The target is the co-chaperonin GroES.

Target sequence: MQNLKPLGDRVVIEPSPKEKQTKSGIVIPDTAEGKPMEGKIIAIGPGRLNEKGERVPMSVKVGDIVLFKKYGPEEFESEGVKYLVAEEGDLIAVVS

Starting nanobody, numbered sequentially along the chain: QVQLQESGGGLVQAGGSLRLSCAASGNTDILLAMGWYRQAPGKEREFVAAILWLGTTGYADSVKGRFTISRDNAKNTVYLQMNSLKPEDTAVYYCASGFRQYWGQGTQVTVSS

Folding the sequences together gives this model.
Amino acid sequence: MQNLKPLGDRVVIEPSPKEKQTKSGIVIPDTAEGKPMEGKIIAIGPGRLNEKGERVPMSVKVGDIVLFKKYGPEEFESEGVKYLVAEEGDLIAVVS
Amino acid sequence: QVQLQESGGGLVQAGGSLRLSCAASGNTDILLAMGWYRQAPGKEREFVAAILWLGTTGYADSVKGRFTISRDNAKNTVYLQMNSLKPEDTAVYYCASGFRQYWGQGTQVTVSS
Repeated sequence: MQNLKPLGDRVVIEPSPKEKQTKSGIVIPDTAEGKPMEGKIIAIGPGRLNEKGERVPMSVKVGDIVLFKKYGPEEFESEGVKYLVAEEGDLIAVVS
Repeated sequence: QVQLQESGGGLVQAGGSLRLSCAASGNTDILLAMGWYRQAPGKEREFVAAILWLGTTGYADSVKGRFTISRDNAKNTVYLQMNSLKPEDTAVYYCASGFRQYWGQGTQVTVSS
């Protein structure tokens, strides 16, 4: 695996297997835009810069289980392992 | 600060099996991405297999179908089950974590004809 360091407000997500997503105890509703997905944050960026040049703290941390938009994140693969890169705005909620 | 300790290497006949283990201690946050690499004499270190916290796996083509990576998150331990071993699998096998930020010292696997 390459050393991945997301920039800005980006996060790296390991998507949960479909079966394991229901084990979180959260019923994931269907929507017209697609069912939200669940995954584990495995890396985060330092946060976006605001207009004053200050870092805005990330709302998530490494290790969090999150719900996120199905169609926001981009899929990447390195050394046979698939993972997602998303922006903080693609995240819906921290499950725990 | 993380320490990785490989075990389970040794000498085995072609067609045989070995199971490698990698026990991690220290900051458990490094266990999100773990992998196995190997280096044969005179060759560059090459990727073998990787596993993420939730069980997402990846394999090098040369081992796919013969090797299985798995993990026990409660024990902070990652395993490599190596089946149908070939002389070409002879190498020092290294455990790595944190997208290759931390490395173990390696364990020798020798596959005889």

All structures and outcomes described here are computed predictions that have not been checked by experiment.

The first step changes the binder from T to Y at position 56, T to S at 57, G to T at 58 and F to V at 99. The combination is computed to be strongly unfavorable, and the variant has no reliable placement on the target. In the starting design, T56 of CDR2 hydrogen-bonds to target E14, its neighbors T57 and G58 graze target G80 and V81, and F99 of CDR3 rests against target Q2, N3, L4 and I42. Tyrosine may be too large for the site beside E14, but no edit is isolated.

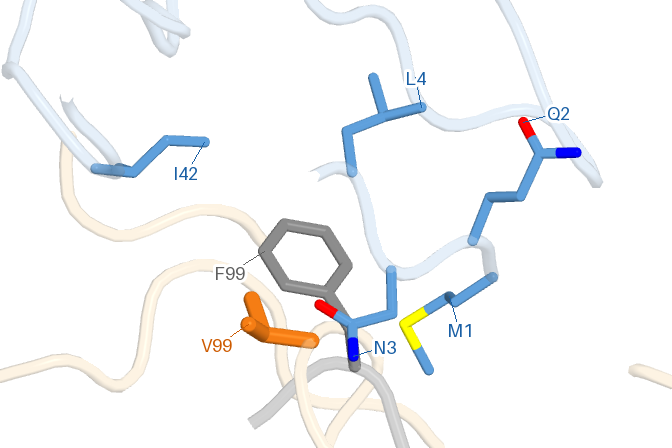
F to V at binder position 99 near target M1, Q2, N3, L4 and I42, with the old side chain gray, the new one orange and target residues blue. Throughout, dashed lines are the polar contacts of just the one model drawn; a bond that most other predictions lack is treated as absent in the text.

The next step, L to N at position 54, underperforms the starting design in silico by a wide margin. This CDR2 leucine makes a backbone hydrogen bond to target E14 and lies against target E14, S16 and K40. Asparagine is similar in size but polar, and leaves the binding mode uncertain. The site may suit a nonpolar group that covers the carbon portions of these target side chains.

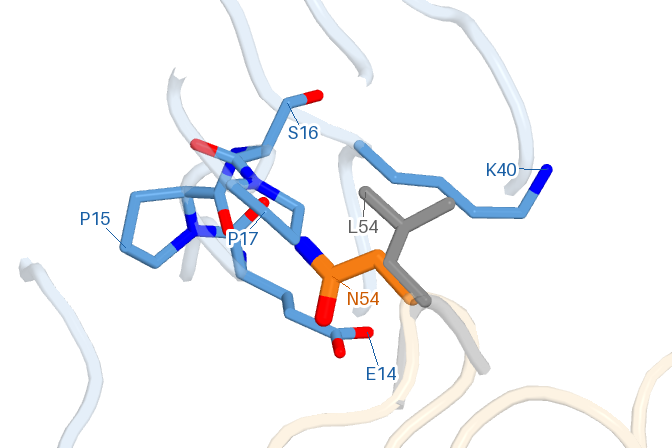
L to N at position 54, overlaid on the earlier pose, with target E14, S16 and K40.

L to T at position 54 is also computed to be highly unfavorable. No dependable complex emerges, possibly because threonine is short, polar and branched next to the backbone that bonds to target E14. The starting design remains the best design so far.

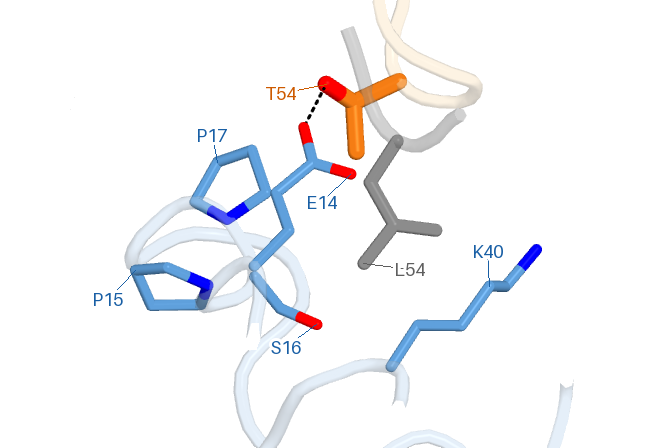
T replacing L at position 54, beside target E14, S16 and K40.

With A to R at position 33, the binder outperforms the starting design in silico. The CDR1 alanine has no stable contact, whereas arginine reaches far enough to form a salt bridge with target E79 and a hydrogen bond with target Y83, which plausibly explains the gain. Binder L52 and F99 also come to rest on target Y83. Binder D29 replaces L32 against target V62, and binder Y37 loses its hydrogen bond to the target M1 backbone. R33 is carried forward.

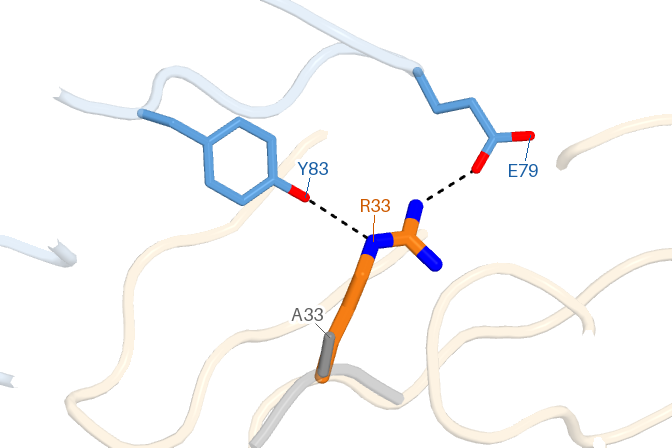
A to R at position 33, with target E79 and Y83.

A step combining L to F at position 32, L to F at 52, L to I at 54 and F to W at 99 falls far below the best design so far in silico. Beforehand, binder L32 sits on target K40 and I42, L52 on target E14, V81 and Y83, and F99 on target N3, L4 and Y83. The variant cannot be placed with confidence. All the replacements are hydrophobic, so added bulk or altered branching is a likelier cause than polarity.

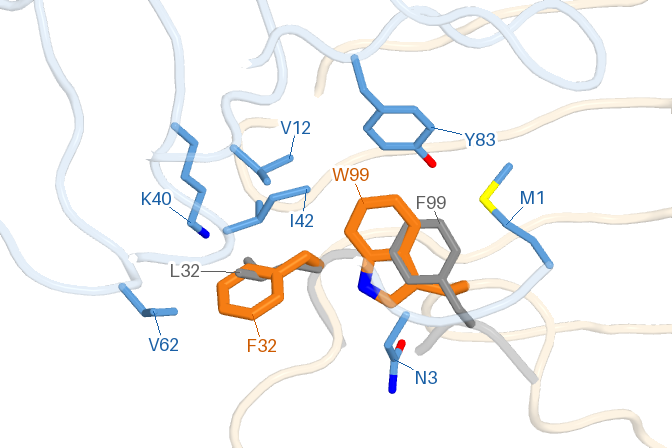
F to W at position 99 and L to F at 32, among target N3, K40, I42 and Y83.

A to W at position 50 is computed to carry a large penalty. The CDR2 alanine only brushes target V81. Tryptophan lies against target E79 and hydrogen-bonds to it, while framework Y37 of the binder loses its packing on that residue. The large ring may crowd out an existing interaction, and its new contacts evidently do not ensure a better design.

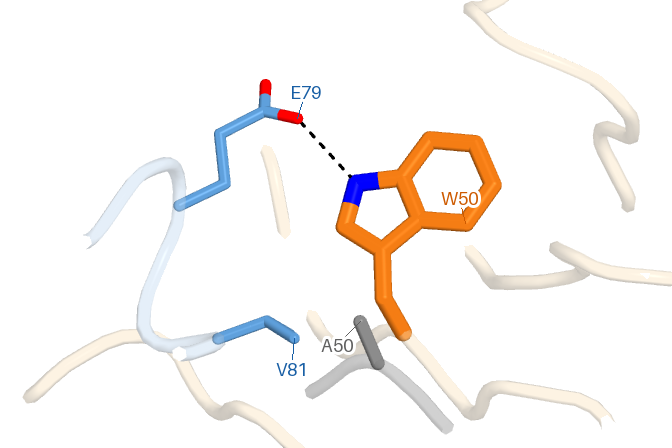
A to W at position 50, next to target E79 and V81.

The next step makes I to S at position 30, G to S at 98, F to V at 99 and R to G at 100, and the set is computed to be favorable. Position 30 has no lasting target contact before or after, and S98 only skims target M1. CDR3 gives up both the packing of F99 and a salt bridge from R100 to target E79. Binder R33 also leaves E79, but now lies along target M1 and L4 and hydrogen-bonds to the target Q2 backbone. Smaller CDR3 side chains may give the arginine room to settle against the target's N-terminus, although no individual edit can be credited. All four join R33 in the best design so far.

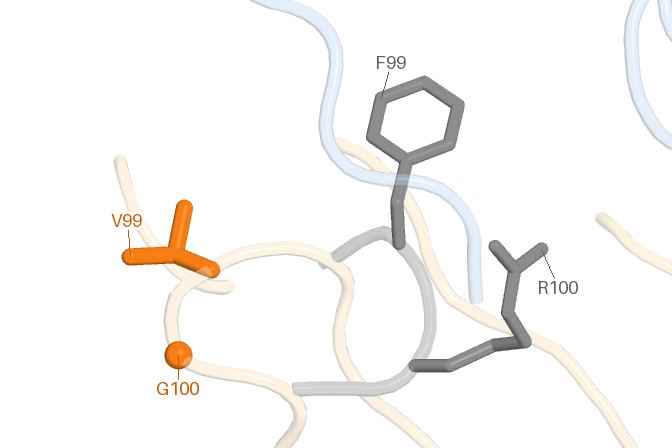
F to V at position 99 and R to G at 100, with the old binder overlaid on the new pose and no target residue near enough to draw.

Changing A to Y at position 50, L to W at 52, L to I at 54 and G to Y at 58 makes the binder underperform severely in silico. Its position on the target becomes uncertain. Binder A50, L52 and G58 all border target V81, so aromatic rings at these positions may overfill the space between CDR2 and that strand.

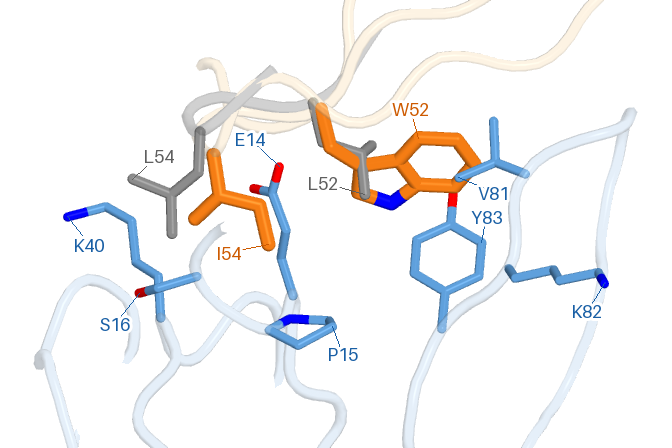
L to I at position 54 and L to W at 52, overlaid on the earlier pose, with target E14, K40, V81 and Y83.

L to G at position 54 is computed to be unfavorable. Glycine retains the backbone hydrogen bond to target E14 but loses the packing on target E14, S16 and K40. The penalty is smaller than those of asparagine and threonine in the starting design, suggesting that leucine's packing helps and that a mismatched side chain can cost more than an absent one.

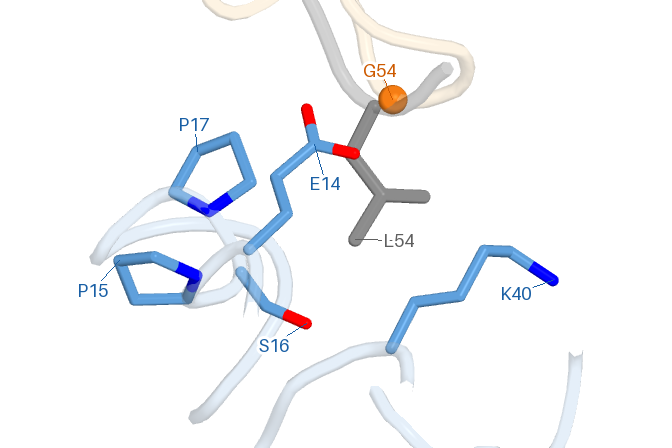
L to G at position 54, with target E14, S16 and K40.

A much larger decline in silico follows L to K at position 54. Lysine could in principle pair with target E14, but it would also bring a positive charge close to target K40. Leucine's contacts give way to an unresolved binding mode.

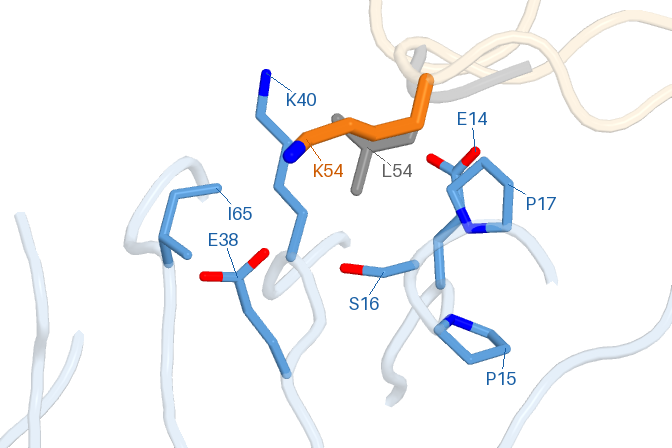
K in place of L at position 54, near target E14, S16, E38 and K40.

Together, L to F at position 32, G to L at 35, T to A at 56 and A to P at 96 are computed to be very unfavorable. No convincing complex is obtained. Alanine lacks the hydroxyl that T56 can offer target E14, and phenylalanine adds bulk against target K40 and I42. Binder G35 and A96 have only marginal contact with target M1, but leucine and proline could disturb the nanobody's own fold. The step does not separate these possibilities.

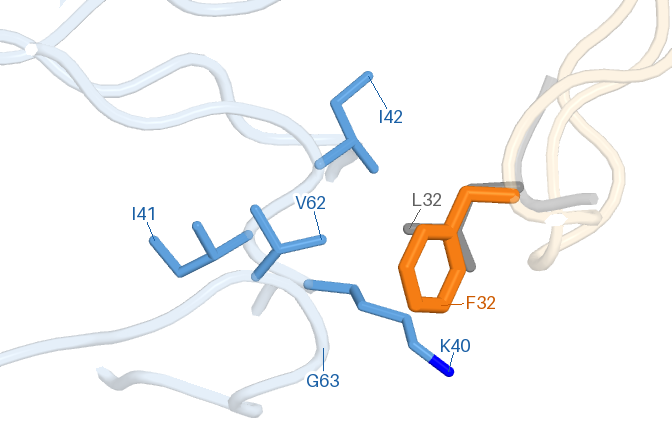
L to F at position 32, beside target K40, I42 and V62.

The variant with S to G at position 97 underperforms in silico. Either residue just grazes target M1, but binder D29 loses contact with target V62 and binder R33 with target I42. A more flexible CDR3 may give less support to the adjacent CDR1.

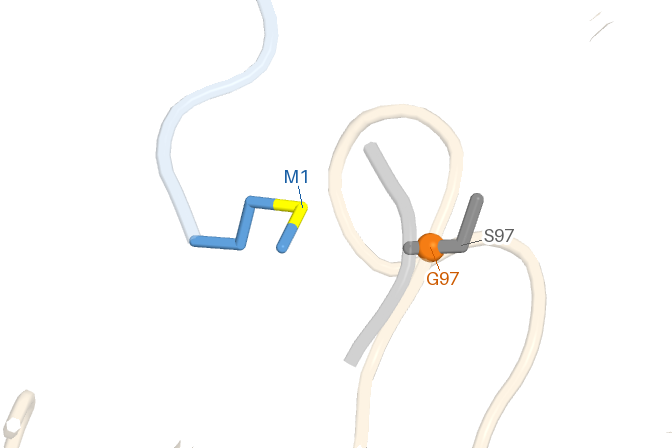
S to G at position 97, with target M1.

R to I at position 33 is computed to be unfavorable. Isoleucine keeps the packing on target M1 and I42, but misses target L4 and cannot hydrogen-bond to the target Q2 backbone or Y83. Taken with the earlier gain over alanine, this suggests that both arginine's reach and its polar tip matter.

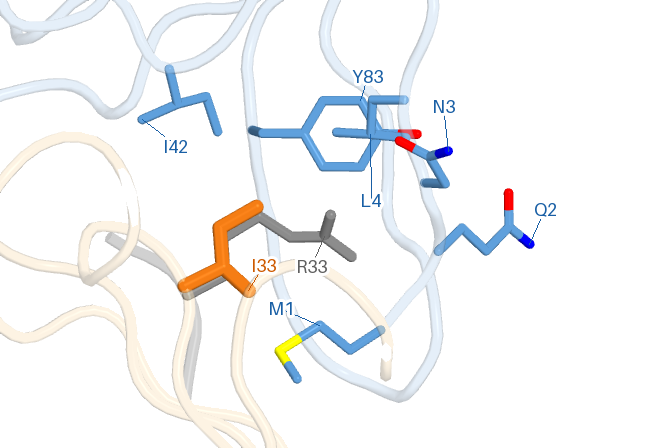
R to I at position 33, among target M1, Q2, L4, I42 and Y83.

S to R at position 98 also underperforms the best design so far in silico. The light contact of serine with target M1 disappears, the new arginine finds no stable partner, and binder R33 stops packing on M1. The long side chain may unsettle the fit around the target's N-terminus.

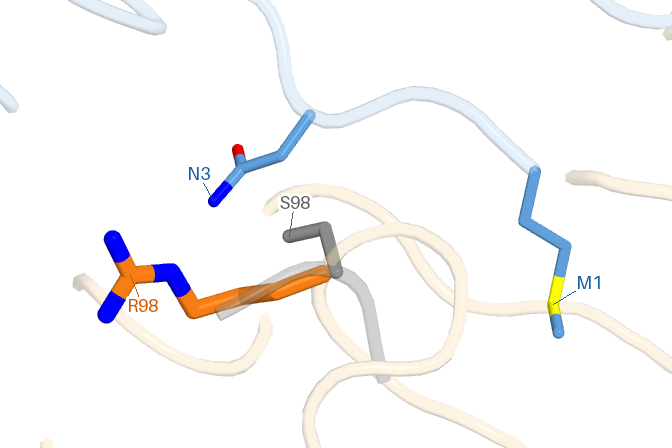
S to R at position 98, near target M1 and N3.

For M to E at position 34, the computed effect is unfavorable. Both residues lie at the fringe of target M1. Binder R33 gains packing on target Y83 and binder L54 on target G39, while binder D29 loses target V62. These mixed changes do not explain the result. Position 34 usually points into the nanobody core, where a charge would be poorly accommodated.

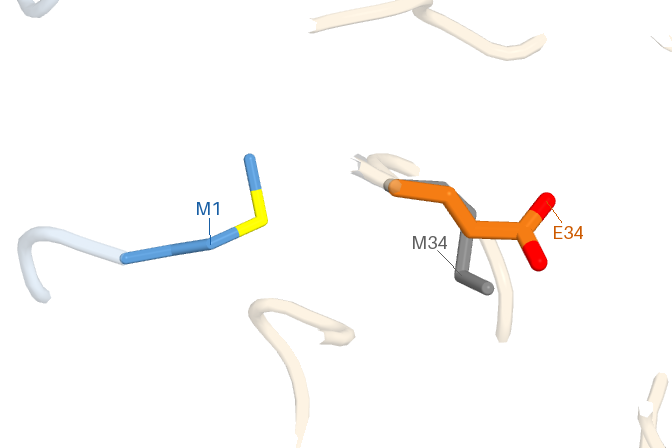
M to E at position 34, with target M1.

L to H at position 52 underperforms heavily in silico. Leucine fits against target E14, V81 and Y83, whereas the histidine variant has no well-defined placement. A flat, polar ring probably matches this largely nonpolar patch less well.

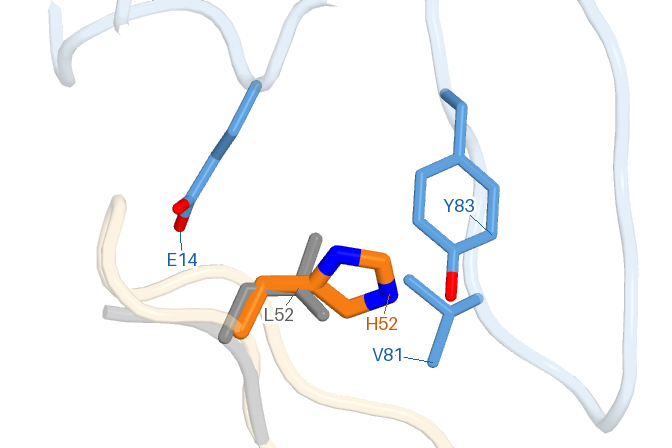
L to H at position 52, overlaid on the earlier pose, with target E14, V81 and Y83.

A step with G to R at position 35, L to M at 52, Y to P at 59 and S to V at 97 is computed to be strongly unfavorable, and the binding mode is again uncertain. Of the original residues, only L52 has substantial target contact; G35 and S97 skim target M1, and Y59 skims target G80. Arginine in a glycine's space or proline in a binder strand could be disruptive, so methionine cannot be judged separately.

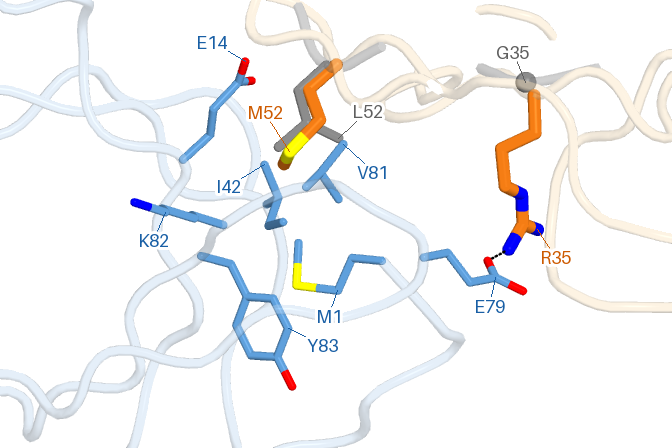
L to M at position 52 and G to R at 35, with target M1, E14, E79, V81 and Y83.

The binder carrying L to Y at position 32, W to D at 53, L to Y at 54 and G to Q at 58 trails far behind in silico. Binder L32, W53 and L54 all pack on target K40, and the latter two make backbone hydrogen bonds to target E14. With this nonpolar cluster replaced, no reliable complex is predicted, even though aspartate might have paired with K40.

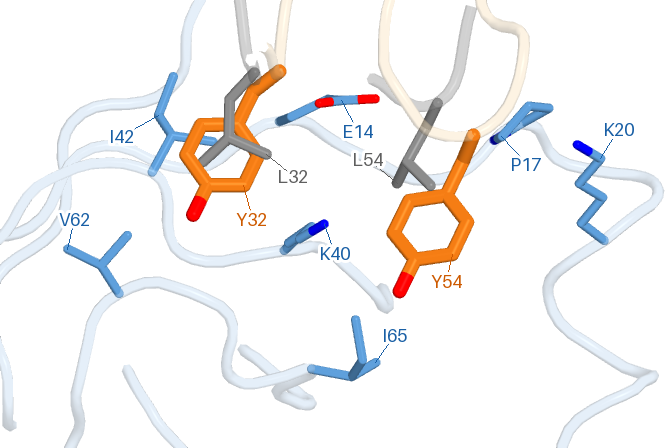
L to Y at positions 54 and 32, with target E14, P17, K40, I42 and V62.

L to E at position 54 is computed to be highly unfavorable and leaves the binder without a settled placement. Glutamate could attract target K40 but would sit beside the like charge of target E14. Neither charge substitutes for leucine here, consistent with a site that rewards nonpolar packing.

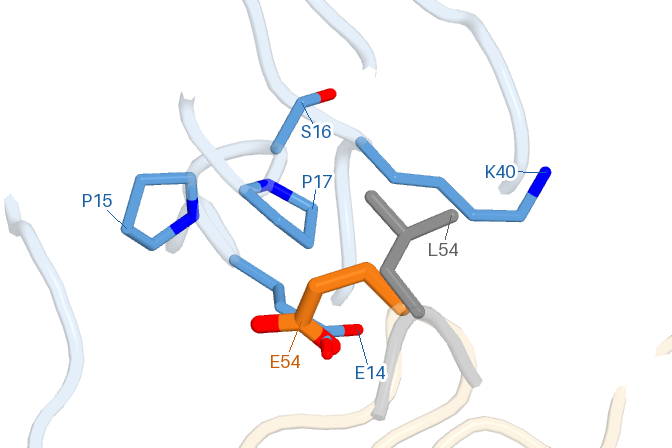
L to E at position 54, overlaid on the earlier pose, with target E14, S16 and K40.

The best design overall carries I to S at position 30, A to R at 33, G to S at 98, F to V at 99 and R to G at 100. It greatly outperforms the starting design in silico, and its interface is predicted with moderate confidence.

Final sequence: QVQLQESGGGLVQAGGSLRLSCAASGNTDSLLRMGWYRQAPGKEREFVAAILWLGTTGYADSVKGRFTISRDNAKNTVYLQMNSLKPEDTAVYYCASSVGQYWGQGTQVTVSS

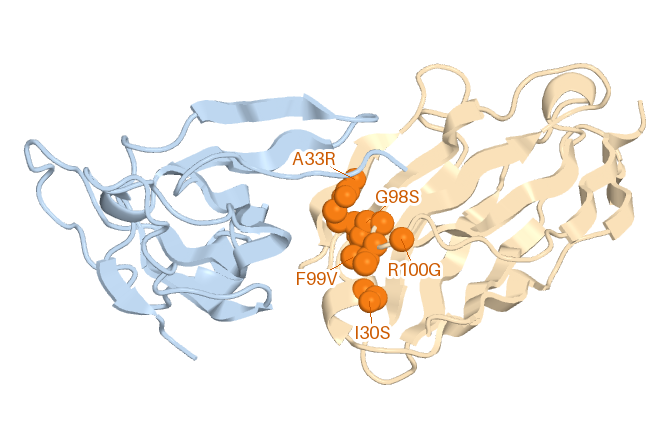
The whole final complex, with the target pale blue, the binder pale orange and side chains that differ from the start as orange spheres.

The predictions favor a binder that holds target E14 through the CDR2 backbone at positions 53 to 56, with an additional hydrogen bond from T56. They favor leucine at binder position 52, against target V81 and Y83, and at 54, against target E14, S16 and K40. Binder L32 and W53 add nonpolar cover on target K40, though neither is varied alone. Position 33 is best served by arginine, whose long chain lies along target M1, L4 and I42 and which hydrogen-bonds to the target Q2 backbone and Y83. At the edges, binder D29 meets target V62, and framework Y37 and F47 engage target E79.

CDR3 needs little direct contact in these models: the favored loop keeps S97 and has small residues at 98 to 100, tested as a group. The predictions argue against polar, charged or absent side chains at binder position 54, histidine at 52, tryptophan at 50, isoleucine at 33, glutamate at 34, glycine at 97 and arginine at 98. They also disfavor every tested combination that adds aromatic bulk to CDR2.